# Reshaping a nanobody interface on an oxidoreductase dimerisation domain

A binder at this site had to cover aromatic and aliphatic side chains on a set of strands while also accommodating the polar loops and charged helix beside them. Burying hydrocarbon generally pays, but burying a polar group is costly unless it finds a partner. The target was a pyridine nucleotide-disulphide oxidoreductase dimerisation domain-containing protein from Alphaproteobacteria, possibly just one domain of it.

Target sequence: MRKKKKFNYYNIPTAVFSYPNYAFVGFSEHEAKKKFTQVEVFKSTFTPLKYSMSKIKSKVFIKLIVSGKQQKIRGIHYIGENAAEIIQGFSVAVVNGLTKKQLDRTLGIHPTSAEEIVTLKNKQY

Starting nanobody (VHH), 113 residues: EVQLVESGGGVVQPGGSLRLSCVASRILADSPFIAWYRQTPGNQRDWLATIFDWGVTFYADSVKGRFTVSRDNAKNTVYLQMNSLRPEDTALYYCRDNGEGYWGQGTLVTVSS

Backbone model:
Amino acid sequence: MRKKKKFNYYNIPTAVFSYPNYAFVGFSEHEAKKKFTQVEVFKSTFTPLKYSMSKIKSKVFIKLIVSGKQQKIRGIHYIGENAAEIIQGFSVAVVNGLTKKQLDRTLGIHPTSAEEIVTLKNKQY
Amino acid sequence: EVQLVESGGGVVQPGGSLRLSCVASRILADSPFIAWYRQTPGNQRDWLATIFDWGVTFYADSVKGRFTVSRDNAKNTVYLQMNSLRPEDTALYYCRDNGEGYWGQGTLVTVSS
Repeated sequence: MRKKKKFNYYNIPTAVFSYPNYAFVGFSEHEAKKKFTQVEVFKSTFTPLKYSMSKIKSKVFIKLIVSGKQQKIRGIHYIGENAAEIIQGFSVAVVNGLTKKQLDRTLGIHPTSAEEIVTLKNKQY
Repeated sequence: EVQLVESGGGVVQPGGSLRLSCVASRILADSPFIAWYRQTPGNQRDWLATIFDWGVTFYADSVKGRFTVSRDNAKNTVYLQMNSLRPEDTALYYCRDNGEGYWGQGTLVTVSS
């Protein structure tokens, strides 16, 4: 059973091969706030572990957008190395309507940059 | 379809400043990022700077410290403040919305004595 509505455009995982690398699936923060109630945004900025002891200033930025009382995932945005591959994997969560509680039950693969998506704790209203 | 209009180009002396504007045809806040590029004849477009909707910015090494990107979602506008301009900054400047392959006409910056 395939959905053929406009909603598929928001669920299309997208990579922008720009500098920096960027990928996302779902809504932007602003789009989500227009469409949904009780929108919460979780953000993290970090240096990948492989660069923590070096002069390389490569950083990762992650934004997770949820809505409603159940915190249904509405968007995931990733800036950093491997963004496209990471978002391709996590797009399944968005397309299938996972909640943050379900996402957070997922054990991260340590050490990876992508594990931060399942360990996000800081919220910005 | 988002259309972007660049403006603010002109002729300026070396060491001078210009502020470029990029006005979106739709609500800018629905665009997760906007990037600035420049192009000289016969060359591919070079990336300069990117600003994301949560305020994070990135710069090419060639312009870091001289150029500043900012966005004003209420005015549907992204700015590129260019300081300490050099003759090699002479180019056609473009802004681009994320995920779309659309290019506008650009705005010309000429840095000469």

All structures here were computed, so every effect on binding is a prediction, not a measurement. Numbering is sequential along each chain and follows no antibody scheme.

At the start, the binder's CDR2 residues Phe52, Trp54, Val56 and Phe58 covered a patch formed by target Pro20, Tyr22, Phe61 and Ile79. Binder Asp30 and Asp53 made salt bridges to target Lys34 and Lys63, respectively. Each step applied swaps to the incumbent, the best design so far, and was compared with it.

1. Asn98→Ile + Gly99→Tyr left the modelled interaction about the same. In CDR3, Ile98 settled against target Val16, which asparagine had only grazed, and Tyr99 met target Tyr22 and Phe24, where glycine had made no lasting contact. The added packing brought no clear gain, and the starting design remained the incumbent.

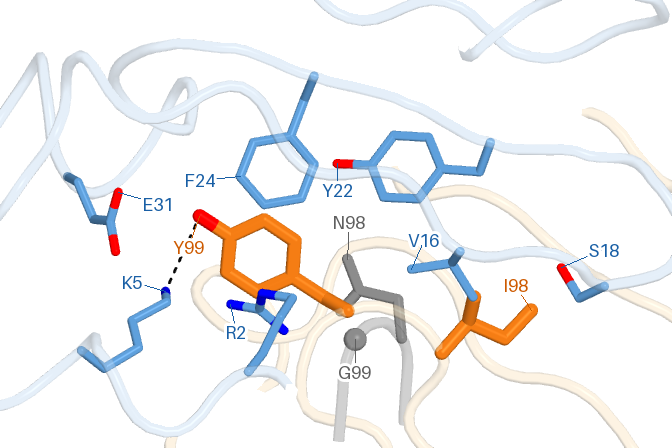
Gly99→Tyr and Asn98→Ile near target Val16, Tyr22 and Phe24, with old side chains gray, new ones orange and target residues blue. These views use one predicted model apiece and draw its polar contacts as dashes; the text follows the consensus of the predictions, so the two can differ.

2. Trp54→Phe + Gly99→Tyr + Gly101→Arg was computed to be unfavorable. Trp54 had rested on target Phe61, Lys63 and Ile79, and a smaller ring might cover them less well. The variant had no reliable pose, however, so contacts could not establish the cause.

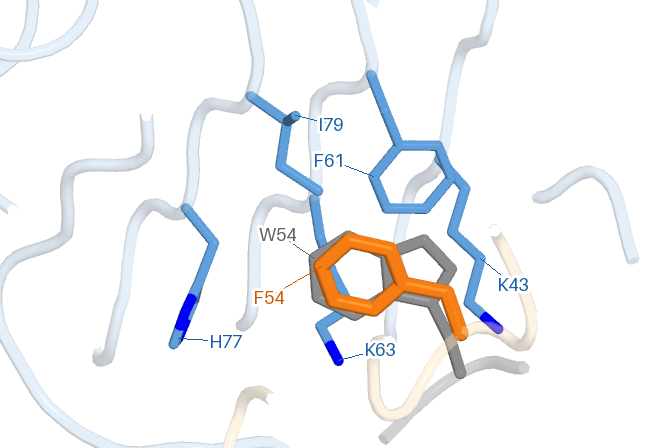
Trp54→Phe beside target Phe61, Lys63 and Ile79.

3. With Asp30→Trp + Glu100→Arg, the modelled interaction was essentially unchanged. In CDR1, Trp30 kept the contact with target His30 but gave up the salt bridge to target Lys34. Neither side chain at binder position 100 engaged the target steadily. The bridge thus seemed replaceable in this setting, but the swaps were not kept.

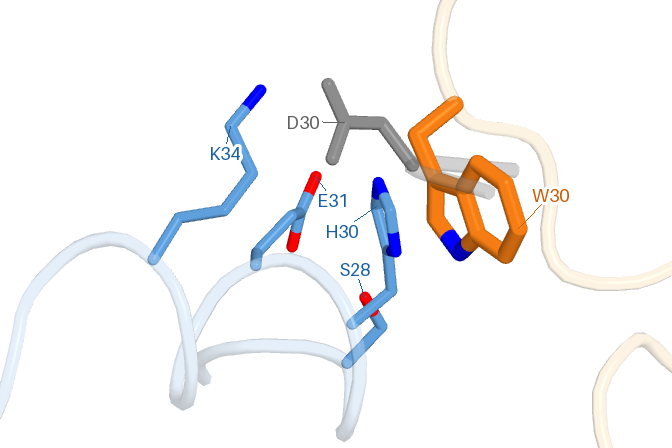
Asp30→Trp beside target His30, Glu31 and Lys34.

4. Phe33→Ala + Gly99→Tyr + Glu100→Arg made the modelled interaction much stronger, and this design became the incumbent. Tyr99 lay against target Phe24, Ser28, Glu31 and His77, hydrogen-bonding to Glu31 and to the target backbone at Gly26 and Ser28. Tyrosine suits such a mixed site because it offers both a ring and a hydroxyl. Ala33 still touched target Tyr22 but no longer Val16, binder Pro32 moved from target Tyr22 to Ser28, and Arg100 only brushed target Glu31. Since Tyr99 had brought no gain alongside Phe33 in steps 1 and 2, shrinking residue 33 may have let the binder seat differently, though no swap was tested alone.

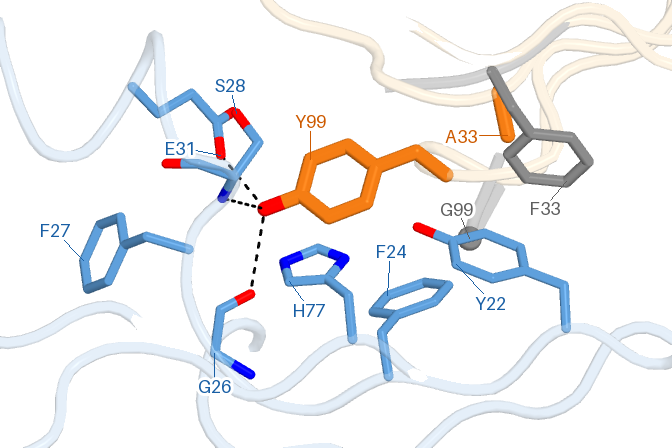
Gly99→Tyr and Phe33→Ala among target Tyr22, Phe24, Gly26, Ser28, Glu31 and His77.

5. Ala33→Ile + Asn98→Val + Tyr99→Trp was computed to be strongly unfavorable. Ile33 and Val98 kept their predecessors' partners, target Tyr22 and Val16. Trp99 contacted target Tyr22, Phe24, Ser28 and His77 but made none of tyrosine's hydrogen bonds, which suggested that aromatic bulk alone was insufficient there.

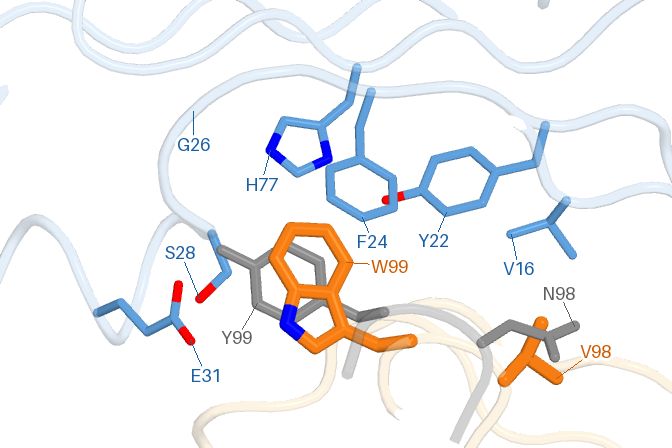
Tyr99→Trp and Asn98→Val near target Val16, Tyr22, Phe24 and His77.

6. After Ala33→Phe + Trp54→Phe, the modelled interaction got weaker. Phe33 regained target Val16, while Phe54 lacked tryptophan's contact with target His77. The binder shifted, and its Asp30 lost both a hydrogen bond to target His30 and the bridge to target Lys34. Either swap could have been responsible, and new contacts from binder Thr50 and Thr57 evidently did not compensate.

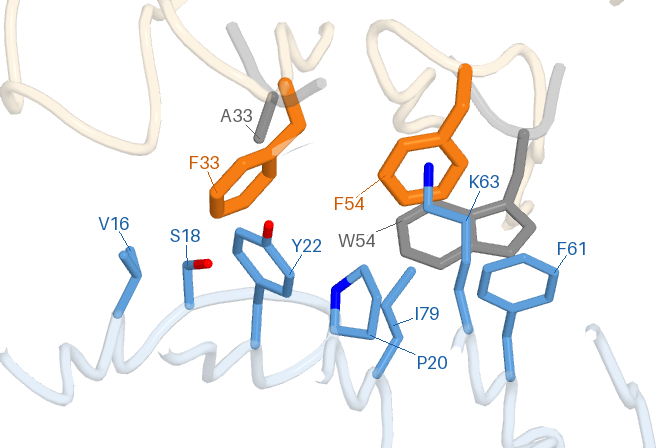
Trp54→Phe and Ala33→Phe with target Val16, Tyr22, Phe61, Lys63 and Ile79.

7. Asp30→Ile + Phe52→Leu + Tyr99→Gly left the modelled interaction much weaker. The swaps removed the charge facing target Lys34, the ring covering target Tyr22 and Ile79, and the whole side chain at binder position 99. No dependable pose emerged, so the loss could not be divided among them.

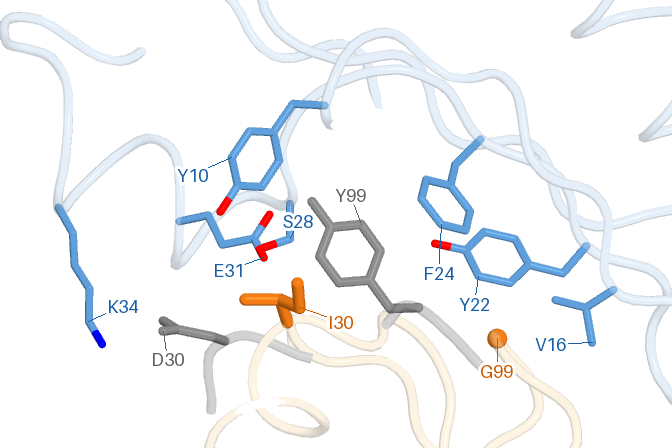
Tyr99→Gly and Asp30→Ile near target Phe24, Ser28, Glu31 and Lys34.

8. The pair Ala29→Asn + Tyr99→Glu was computed to be unfavorable. Asn29 only skimmed target His30, on which alanine had rested. In a shifted pose, Glu99 lay against target Val16 and Phe24, and its backbone hydrogen-bonded to target Tyr22, but tyrosine's bonds were gone, as was binder Asp30's salt bridge. A carboxylate was probably a poor match for a niche containing target Glu31.

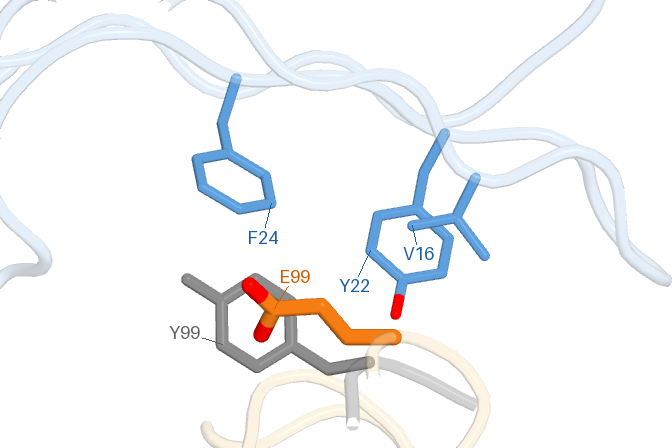
Tyr99→Glu beside target Val16, Tyr22 and Phe24.

9. With Ala33→Phe + Val56→Ile + Tyr99→Gly, the modelled interaction became much weaker. Phe33 again reached target Val16, and Ile56 met target Phe61 as valine had, but Gly99 held no steady contact. Positions 33 and 99 had reverted while Arg100 stayed, suggesting that the arginine alone did not account for step 4.

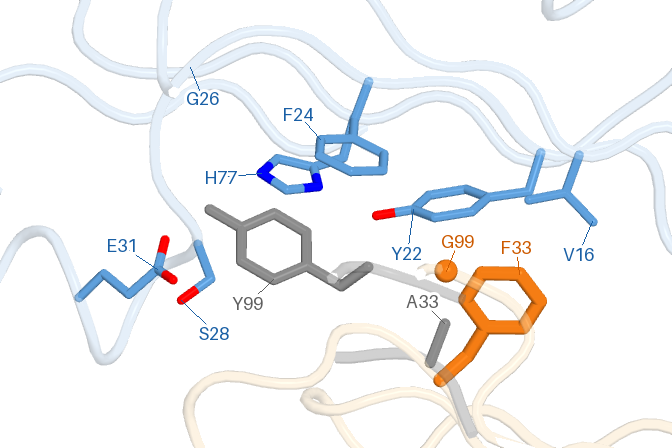
Tyr99→Gly and Ala33→Phe among target Val16, Tyr22, Phe24 and Glu31.

10. Ala29→Gln + Val56→Tyr + Tyr99→Gln was computed to be highly unfavorable. Gln29 added a hydrogen bond to target His30, and Tyr56 stayed on target Phe61. Gln99 touched target Val16 and Phe24 without reproducing tyrosine's hydrogen bonds, and binder Asp30 lost its salt bridge. A flexible amide apparently could not stand in for a hydroxyl held out on a rigid ring.

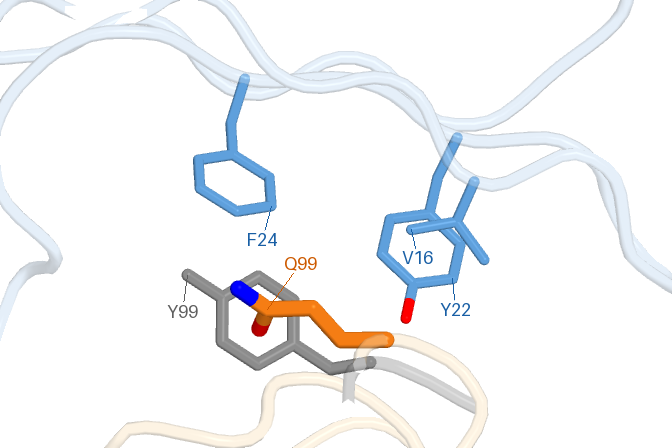
Tyr99→Gln beside target Val16, Tyr22 and Phe24.

11. Asn98→Asp + Tyr99→Gly weakened the modelled interaction. Binder residue 98 moved from target Val16 to Ser18, and Gly99 scarcely reached target Val16. The binder also changed position, breaking Asp30's bonds to target His30 and Lys34. As in step 8, a change involving CDR3 came with losses in CDR1, hinting that the two loops' contacts were coupled.

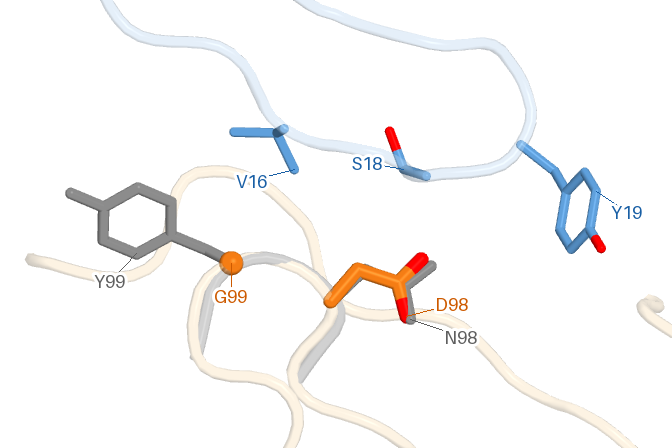
Tyr99→Gly and Asn98→Asp near target Val16, Ser18 and Tyr19.

12. Ala33→Tyr + Phe52→Met + Trp54→Glu was computed to be very unfavorable. Tyr33 hydrogen-bonded to target Ser18 and the backbone of target Pro20, while Met52 exchanged target Tyr22 for Phe61. Glu54 formed salt bridges with target Lys43 and Lys63, but it sat near the negative charge of target Glu29 and gave up tryptophan's coverage of target Phe61, His77 and Ile79. Binder Tyr99 also lost its bond to target Gly26. The new polar pairings probably could not repay the lost aromatic packing.

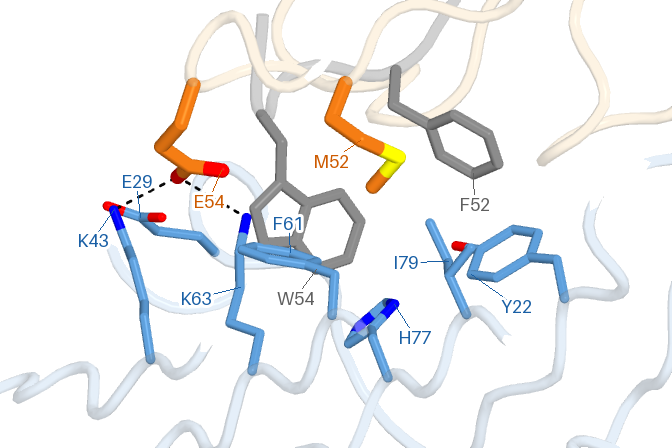
Trp54→Glu and Phe52→Met among target Glu29, Lys43, Phe61, Lys63 and Ile79.

13. After Pro32→Val + Val56→Pro, the modelled interaction got stronger, and both swaps passed into the incumbent. Val32 touched target Tyr22 and His77 as well as Ser28, proline's only partner. Pro56 kept the contact with target Phe61. Elsewhere, binder Tyr37 and Thr50 gained hydrogen bonds to target Ser18 and the backbone of target Tyr19, respectively. Valine's branched side chain may have filled the space better, and proline may have stiffened CDR2, but their contributions were not separated.

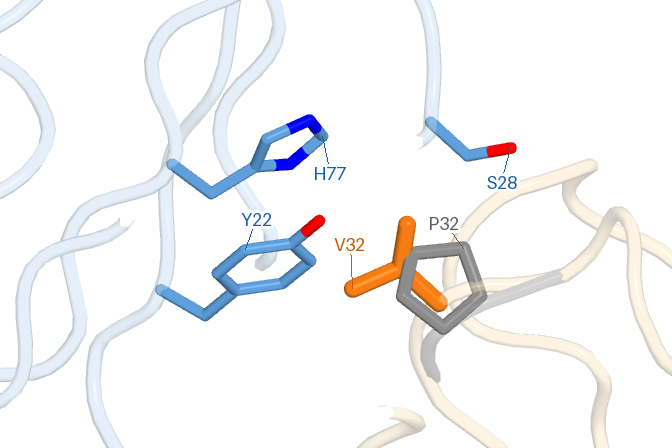
Pro32→Val beside target Tyr22, Ser28 and His77.

14. Val32→Gly + Phe52→Leu + Asp53→Ser made the modelled interaction far weaker. The swaps took away valine's side chain, the ring over target Pro20, Tyr22 and Ile79, and the charge paired with target Lys63. As with the other Leu52 design, no trustworthy pose was found, leaving the cause uncertain.

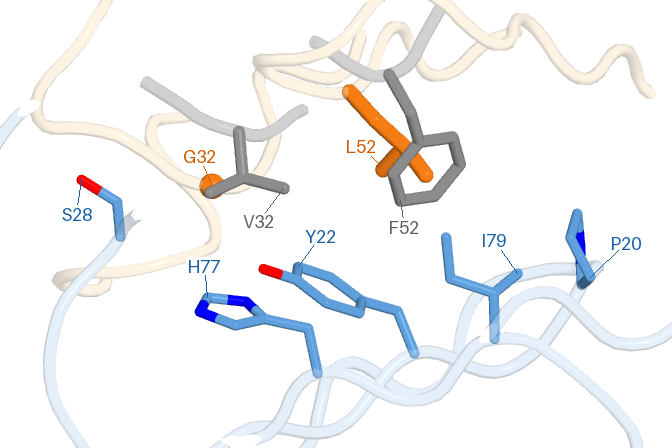
Phe52→Leu and Val32→Gly near target Pro20, Tyr22, His77 and Ile79.

15. Phe58→Met + Tyr99→Ser was computed to be strongly unfavorable. Met58 preserved the contacts with target Pro20, Phe61 and Ile79, whereas Ser99 retained only target Phe24. This pointed toward position 99, where serine offered a hydroxyl but presumably lacked the reach to use it as tyrosine had.

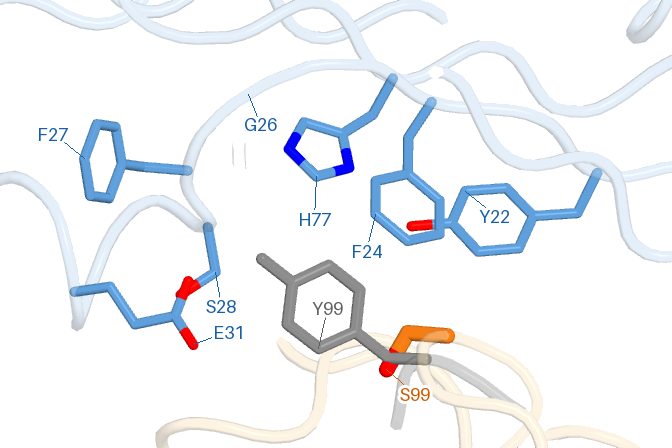
Tyr99→Ser among target Phe24, Gly26, Ser28, Glu31 and His77.

16. With Val32→Pro + Trp54→Phe + Tyr99→Gly, the modelled interaction got much weaker. Pro32 lost target Ser28, Phe54 fell short of target Lys43 and His77, and Gly99 merely grazed target Thr14 and Phe24. Binder Tyr37 also parted from target Ser18. Contacts thinned at every swapped position, so all three may have contributed.

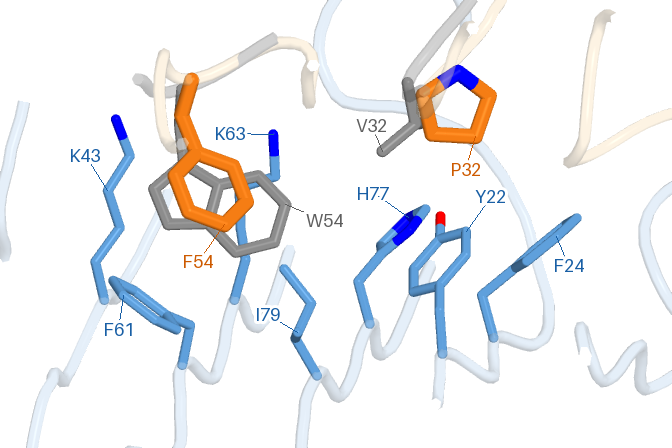
Trp54→Phe and Val32→Pro with target Tyr22, Lys43, Phe61, Lys63 and His77.

The best design overall came from step 13 and carried Pro32→Val + Phe33→Ala + Val56→Pro + Gly99→Tyr + Glu100→Arg. Its interface was confidently predicted, and its modelled interaction was much stronger than the starting nanobody's.

Final sequence: EVQLVESGGGVVQPGGSLRLSCVASRILADSVAIAWYRQTPGNQRDWLATIFDWGPTFYADSVKGRFTVSRDNAKNTVYLQMNSLRPEDTALYYCRDNYRGYWGQGTLVTVSS

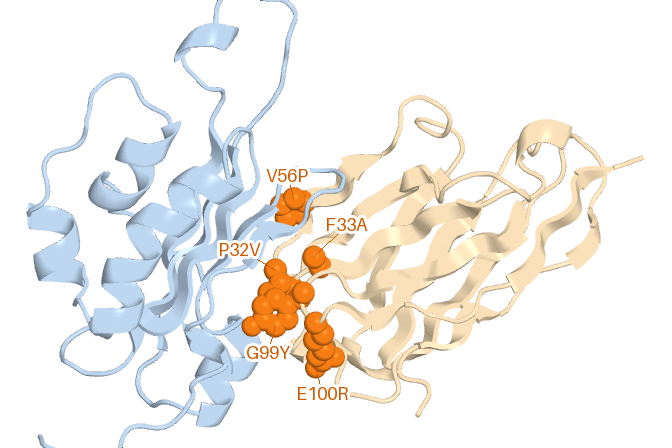
The whole final complex, with the target pale blue, the binder pale orange and side chains that differ from the start as orange spheres.

The predictions most consistently favored tyrosine at binder position 99, where it packed against target Phe24 and His77 while hydrogen-bonding to target Gly26, Ser28 and Glu31. It paid off in the company of a small alanine at position 33. Every design that replaced it with glycine, serine, glutamine, glutamate or tryptophan fared worse, although each carried other swaps too.

Elsewhere on the binder, the favored design had valine at 32 together with proline at 56, and aromatic Phe52, Trp54 and Phe58 over the hydrophobic patch. Its Asp30 and Asp53 faced the target's lysines, while its Tyr37, Trp47 and Thr50 hydrogen-bonded to the loop holding target Ser18 and Tyr19. The predictions argued against combinations that put bulk back at position 33, shrank the side chains at 52 or 54, or traded aromatic coverage for extra salt bridges.